# Designing a minibinder for a Caudoviricetes tail assembly chaperone

Target, a tail assembly chaperone from Caudoviricetes: MKNLVGKRVEKSVDFVGDQVVIRKLSVSEVMEVQKLVAEHGGVKEGDDPSNPMALVRGVIRLGVNGADELTDEDFDTFPIDELNTLVSAVLAFSGIGEEAAKEAEGN

Starting binder: SAELRRQLREVIRQMRETKRQIEEAKAEYIAAGGGDPVLRRRLIQLEAKYIYLAMRYLEVYQKLAQQ

Predicted structure:
């Protein structure tokens, strides 16, 4: 088991007419997203996030190979609909999202 | 507990609704040519809300697993 430490579960997905490699988020990376939500996501139900792009970028930086090297300016060059699709893909691949929640509900 | 299960159902309901809103807003954004700043801002806010709800879901689910 120790020889598996640091191994990532990955797959390729389409992004901006090319391929990027997404990863399942580790336990520590999920905790990092929770910290980002606490910092940028609004405190109360119904509040707008204080820095919503920081959440989007943060998930992508954690879940996409090579994305941790991107600047905020680099992210601003991508179409927002492509970024949203990529976030959803990372969450779904990690077992986080409405489909996983739906299965937990017992459907 | 009954309270945690109620919270979980409510979070799941909000995630489904937010995902529906994202898909609708993506379609509007693309139909408008992919440059409308109001629709861009709405998509960013909706995706951030979805991330928040996904983390809330995990929090409640983990508390239930401790019982």
């Amino acid at each position: 088991m120790k020889n598996l430490v640091g191994k990532r579960v990955e797959k390729s997905v389409d992004f901006v007419g090319d391929q990027v490699v997404i990863r399942k988020l580790s336990v520590s990376e999920v905790m990092e997203v929770q910290k980002l939500v606490a910092e940028h996501g609004g405190v109360k139900e119904g509040d707008d996030p204080s820095n919503p792009m920081a959440l989007v970028r943060g998930v992508i930086r954690l879940g996409v190979n090579g994305a941790d090297e991107l600047t905020d300016e680099d992210f601003d060059t991508f179409p927002i609909d492509e970024l949203n699709t990529l976030v959803s893909a990372v969450l779904a691949f990690s077992g986080i999202g409405e489909e996983a929640a739906k299965e937990a509900e017992g459907n | 507990s009954a309270e945690l299960r109620r919270q979980l159902r409510e979070v799941i309901r909000q995630m489904r609704e937010t995902k529906r809103q994202i898909e609708e807003a993506k379609a509007e954004y693309i139909a408008a040519g992919g440059g409308d700043p109001v629709l861009r801002r709405r998509l960013i806010q909706l995706e951030a809300k979805y991330i928040y709800l996904a983390m809330r879901y995990l929090e409640v689910y983990q508390k239930l697993a401790q019982q």

All structures and outcomes here are model predictions, not experimental measurements.

## The middle and start of helix 2

Q: Binder Glu47 touches target Val56, Asn84 and Val87 and hydrogen-bonds to Ser88. Binder Tyr50 touches target Leu91 and hydrogen-bonds to Glu98. Would Glu47Val/Tyr50Arg disrupt binding?

A: No, predicted binding looks undisturbed, and the starting design remains the incumbent, the best so far. Val47 keeps the packing without the Ser88 bond. Arg50 retains Leu91, bonds to Asn84 and forms a salt bridge with Glu98. Gains may offset losses.

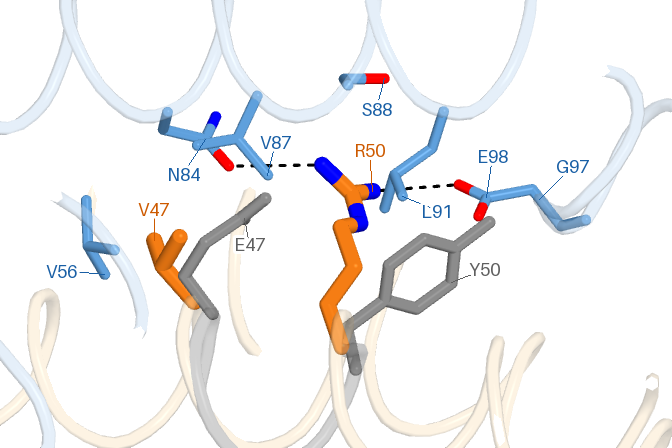
Glu47Val/Tyr50Arg near target Val56, Asn84, Ser88 and Glu98, with old side chains gray, new ones orange and target residues blue. Each close-up shows one of several predicted models, with close polar atoms joined by dashes; the discussion ignores those that don't recur across predictions.

Q: Binder Arg40 rests against target Ile80. Does Arg40Phe make a better binder?

A: No, a worse one is predicted. Phe40 still touches Ile80, so the contacts do not explain the decline.

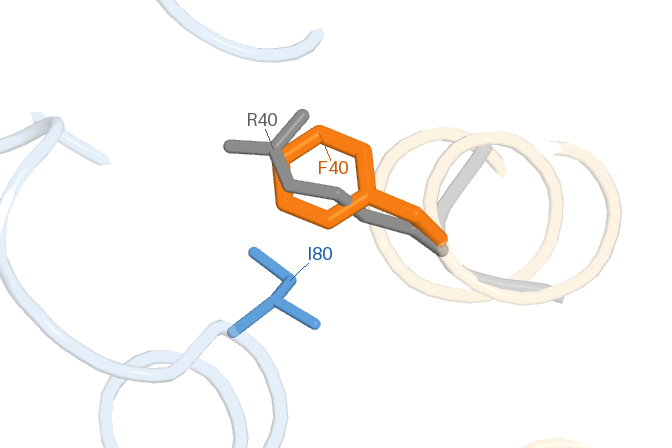
Arg40Phe beside target Ile80.

Q: Binder Ile51 sits among target Leu55, Val56, Val59 and Val87. Is Ile51Phe an upgrade?

A: No, it is a large predicted downgrade, with no reliable bound arrangement. This hydrophobic pocket probably lacks room for a rigid ring.

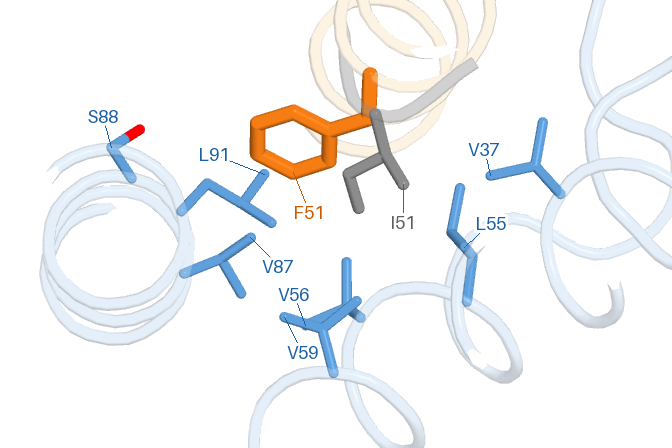
Ile51Phe among target Leu55, Val56, Val59 and Val87.

## Aromatic positions and their neighbors

Q: Binder Tyr29, on helix 1, touches target Ile80 and Asp81, while binder Tyr57, on helix 2, touches target Ala101 and Ala104. Does Tyr29Phe/Tyr57Phe bind more tightly or more loosely than the incumbent?

A: More tightly, by prediction, and it becomes the incumbent. Both rings keep their partners, and binder Lys26 gains a hydrogen bond to target Asn84. Shedding hydroxyls may make the rings easier to bury, though neither change can be credited alone.

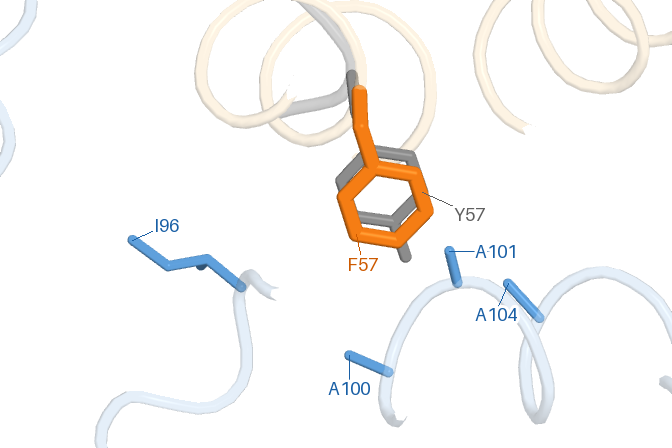
Tyr57Phe near target Ile96, Ala101 and Ala104.

Q: Binder Tyr50 touches target Leu91 and bonds to the Glu98 backbone. Further along helix 2, binder Met55 meets target Val33, Gln34 and Val37. Would Tyr50Phe/Met55Phe disrupt binding?

A: Yes, predicted binding weakens. Phe55 leaves Val37 and reaches Val30, Leu91 and Ile96, while Phe50 cannot bond to Glu98. That lost bond may outweigh the added packing, but either change could be responsible.

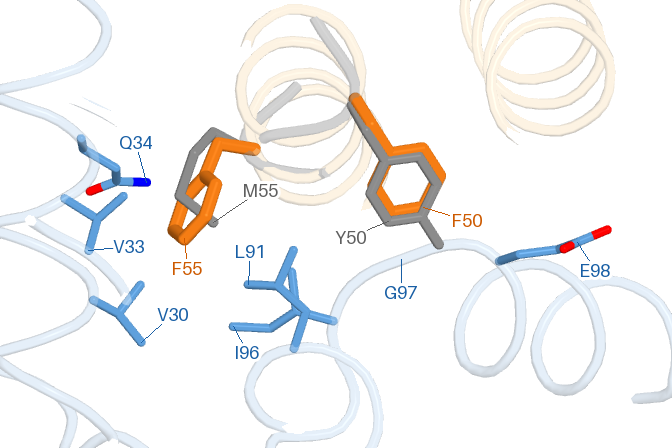
Tyr50Phe/Met55Phe near target Val33, Gln34, Leu91 and Glu98.

Q: Binder Phe29 lies against target Ile80 and Asp81, and binder Arg56 only grazes target Glu45. Does Phe29Glu/Arg56Phe make a better binder?

A: No, the prediction is much worse, and the binder's placement becomes uncertain. Glu29 would bring negative charge near Asp81 and cover Ile80 poorly, although Arg56Phe may also contribute.

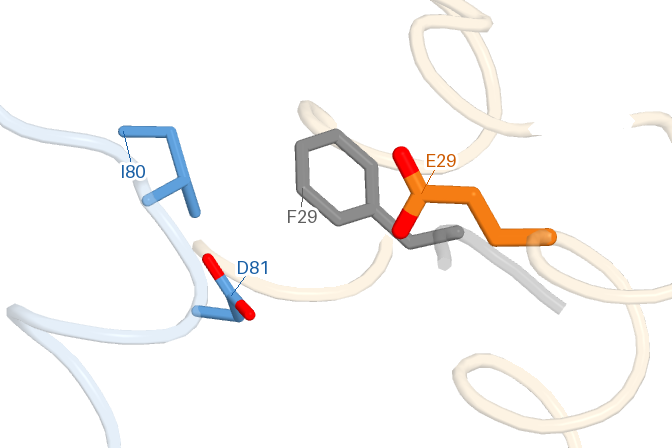
Phe29Glu beside target Ile80 and Asp81.

## Along both helices

Q: Binder Gln14, on helix 1, brushes target Glu45, and binder Leu58, on helix 2, touches target Ile96. Is Gln14Thr/Leu58Met an upgrade?

A: No, a steep downgrade is predicted. Thr14 has no lasting target contact, and Met58 keeps Ile96. These modest differences leave the drop unexplained, though threonine generally suits helices less well than glutamine.

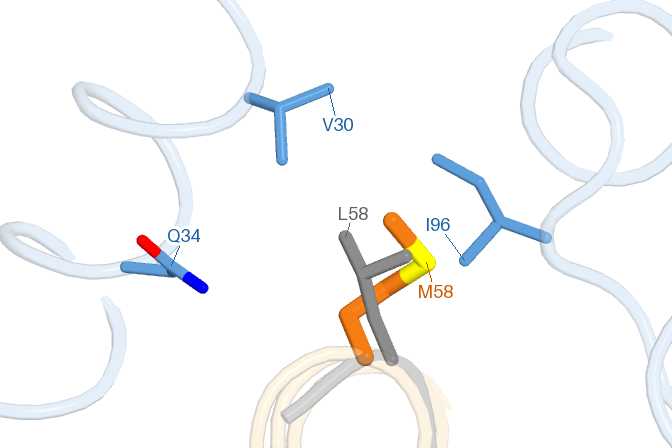
Leu58Met near target Val30, Gln34 and Ile96.

Q: Binder Leu43, early in helix 2, leans on target Ile80. Does Leu43Tyr tighten or loosen binding?

A: Modelled binding is far looser. Tyr43 extends to Asp81 and Asn84, while binder Lys26 loses its contacts with both. The ring appears to displace a useful neighbor.

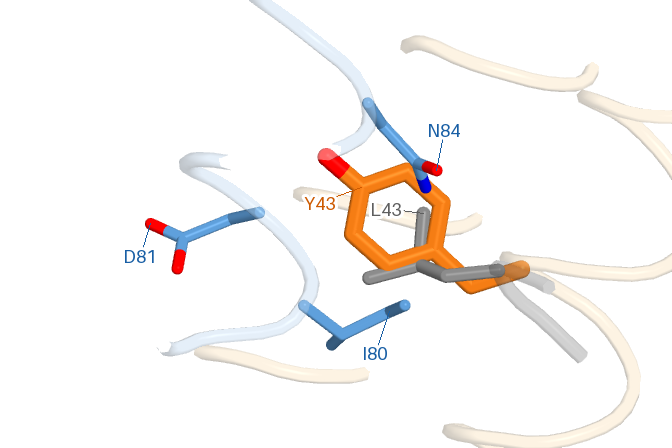
Leu43Tyr beside target Ile80, Asp81 and Asn84.

Q: Binder Met15, on helix 1, lies over target Gly97. Would Met15Gln disrupt binding?

A: Yes, predicted binding suffers badly. Gln15 still touches Gly97, but binder Ile12 loses target Glu105. An amide is probably costlier than methionine to bury against this stretch of backbone.

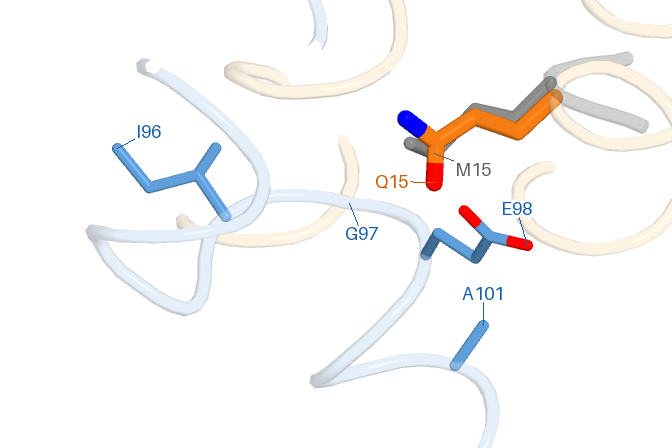
Met15Gln near target Gly97, Glu98 and Ala101.

Q: Binder Ile12, on helix 1, touches target Ala101 and Glu105. Does Ile12Val make a better binder?

A: Yes, it is predicted to, and it becomes the incumbent. Val12 keeps both partners and adds Lys102. Binder Leu8 and Arg9 now reach target Glu105, although binder Arg16 loses its salt bridge there and meets Glu98. The smaller side chain may let the helix settle closer.

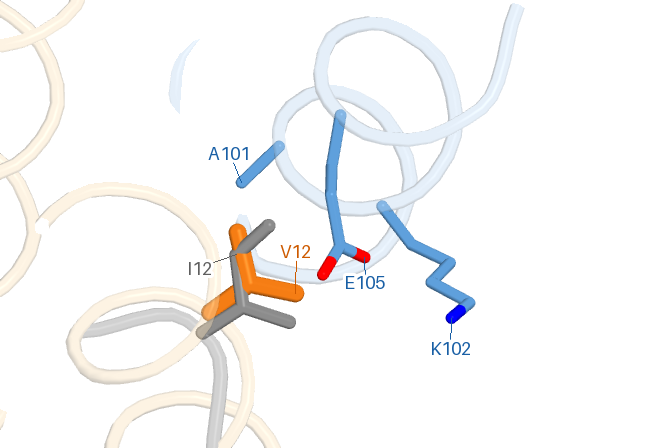
Ile12Val beside target Ala101, Lys102 and Glu105.

## Around the target's Pro52 and Ser88

Q: Binder Glu47 touches target Val56 and Val87 and now hydrogen-bonds to Asn84. Is Glu47Arg an upgrade?

A: No, it is a major predicted downgrade. Arg47 keeps those contacts and adds Ser88, but binder Lys19 loses its bond to that serine. A long, positive side chain may crowd or repel the lysine.

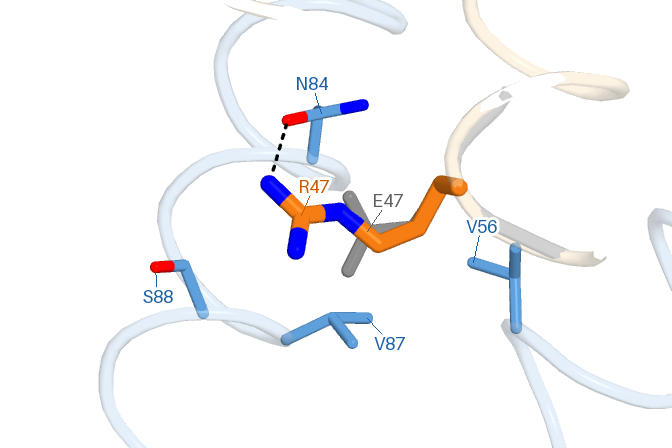
Glu47Arg among target Val56, Asn84, Val87 and Ser88.

Q: Binder Phe29 covers target Ile80 and Asp81, and binder Ala48, on helix 2, nestles against target Pro49, Pro52 and Leu55. Is Phe29Lys/Ala48Tyr a tighter or a looser binder?

A: Much looser by prediction, with no dependable docking position. Tyrosine probably overfills the alanine's niche, and lysine may cover Ile80 less well than a ring. Their effects cannot be separated.

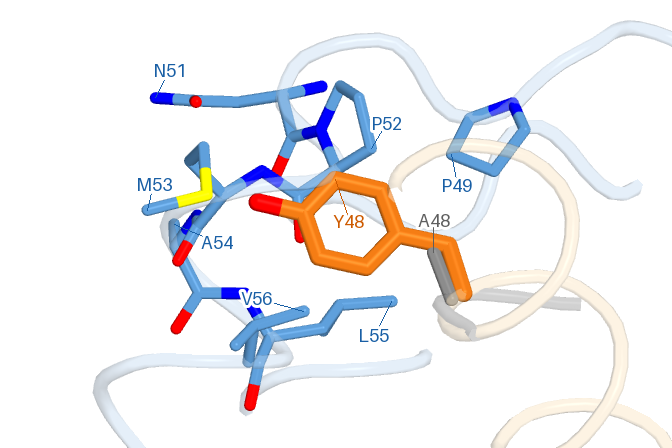
Ala48Tyr near target Pro49, Pro52 and Leu55, with the variant laid onto the earlier design's pose.

Q: Binder Lys19, on helix 1, hydrogen-bonds to target Ser88 and touches Glu98. Would Lys19Leu disrupt binding?

A: No, predicted strength is about the same, and the incumbent stays. However, the binder docks differently, with Leu19 against target Gly41. The tie therefore does not show that leucine suits the original site.

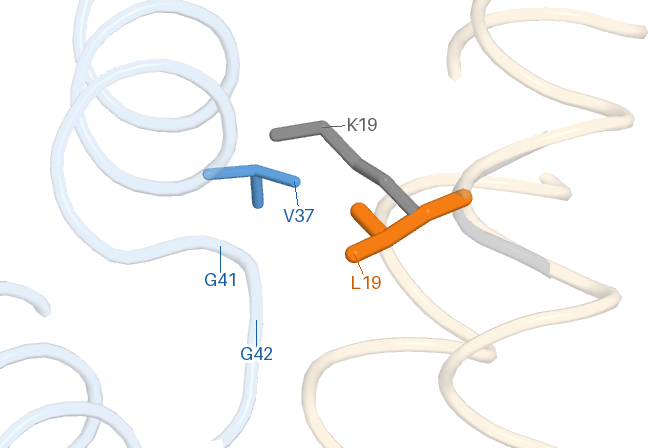
Lys19Leu near target Val37, Gly41 and Gly42, with the old binder laid onto the new pose.

## The length of helix 2

Q: Binder Glu47 bonds to target Asn84 beside Val56 and Val87. Binder Tyr50 touches target Leu91 and bonds to Glu98. Does Glu47Met/Tyr50Trp make a better binder?

A: No, a worse one is expected. Met47 trades Val87 for Ile80 and Leu83, and Trp50 touches only Glu98. Both positions lose their hydrogen bonds, a plausible cost that cannot be pinned on either change.

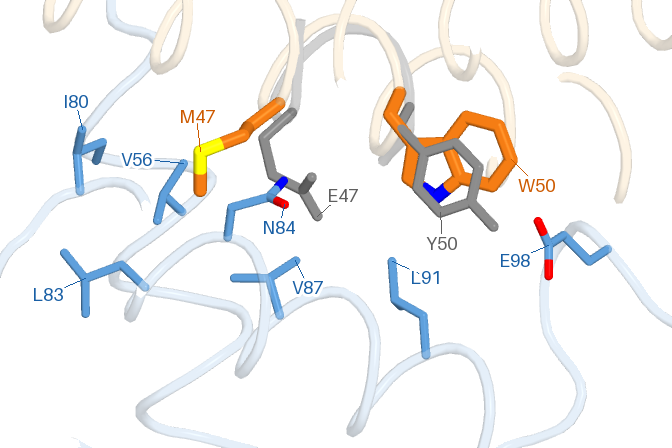
Glu47Met/Tyr50Trp near target Val56, Asn84, Leu91 and Glu98.

Q: Binder Arg40 still rests on target Ile80. Is Arg40Asp an upgrade?

A: No, it is a predicted downgrade, although Asp40 keeps Ile80. Binder Arg16 also comes close to the like-charged target Lys102. Since phenylalanine fared worse too, arginine's positive charge may suit this acidic region around target Asp76.

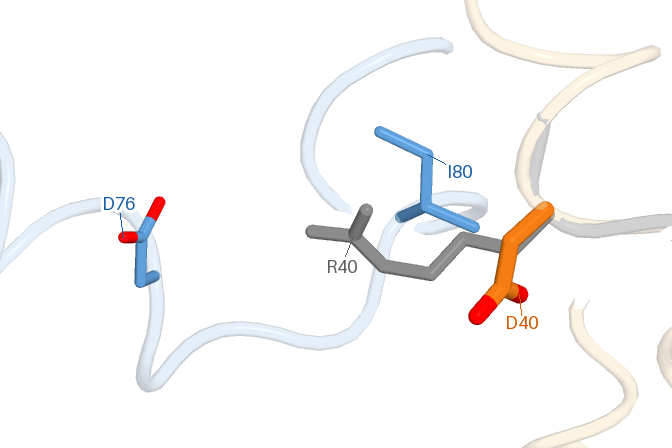
Arg40Asp near target Asp76 and Ile80.

Q: Binder Tyr61, near the end of helix 2, touches target Ala104. Does Tyr61Trp tighten or loosen binding?

A: Neither; predicted affinity roughly matches the incumbent's, so Tyr61 stays. Trp61 meets only Ala104, suggesting that the larger ring finds nothing more to hold.

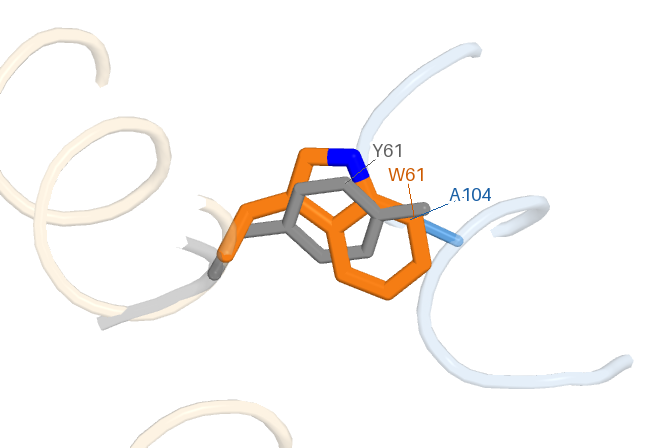
Tyr61Trp beside target Ala104.

## What the target wants

The best design carries Ile12Val/Tyr29Phe/Tyr57Phe. It is predicted to bind far better than the start, with a confidently modelled interface.

Its sequence: SAELRRQLREVVRQMRETKRQIEEAKAEFIAAGGGDPVLRRRLIQLEAKYIYLAMRFLEVYQKLAQQ

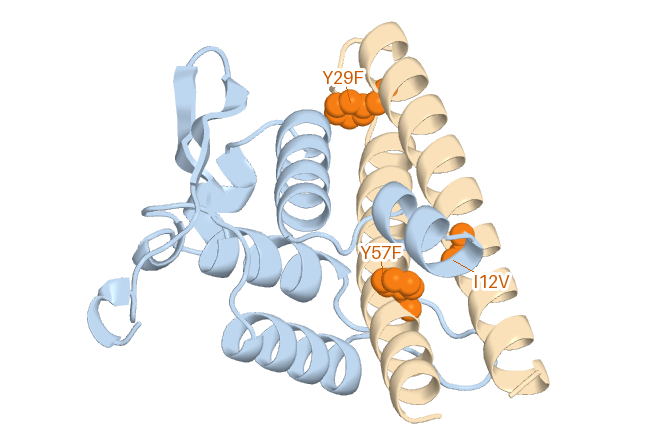
The whole final complex, with the target pale blue, the binder pale orange and side chains that differ from the start as orange spheres.

The predictions favor a closely fitted hydrophobic center on helix 2. Binder Ile51 fills the pocket around target Val56 and Val87, Ala48 fits against Pro52, and Leu43 covers Ile80. Binder Ile44, Tyr52, Met55 and Leu58 extend this surface, though none was tested alone.

Toward the edges, they favor nonpolar binder residues: compact Val12 by target Ala101, Met15 over Gly97, and the pair of Phe29 on Ile80 and Phe57 on Ala101 and Ala104. Binder position 61 accepts tyrosine or tryptophan.

They also favor keeping binder Arg40 and the polar links from binder Lys19, Lys26, Glu47 and Tyr50 to target Ser88, Thr85, Asn84 and Glu98, respectively. Val47 paired with Arg50 was a comparable alternative in the starting design.

The predictions argue against rings at binder positions 43 and 51, glutamine at 15, arginine at 47, and phenylalanine or aspartate at 40. Less certainly, because they came in paired changes, they disfavor bulk at 48, charge at 29 and losing the Glu98 bond at 50. Here, touching more of the target often fails to improve predicted binding.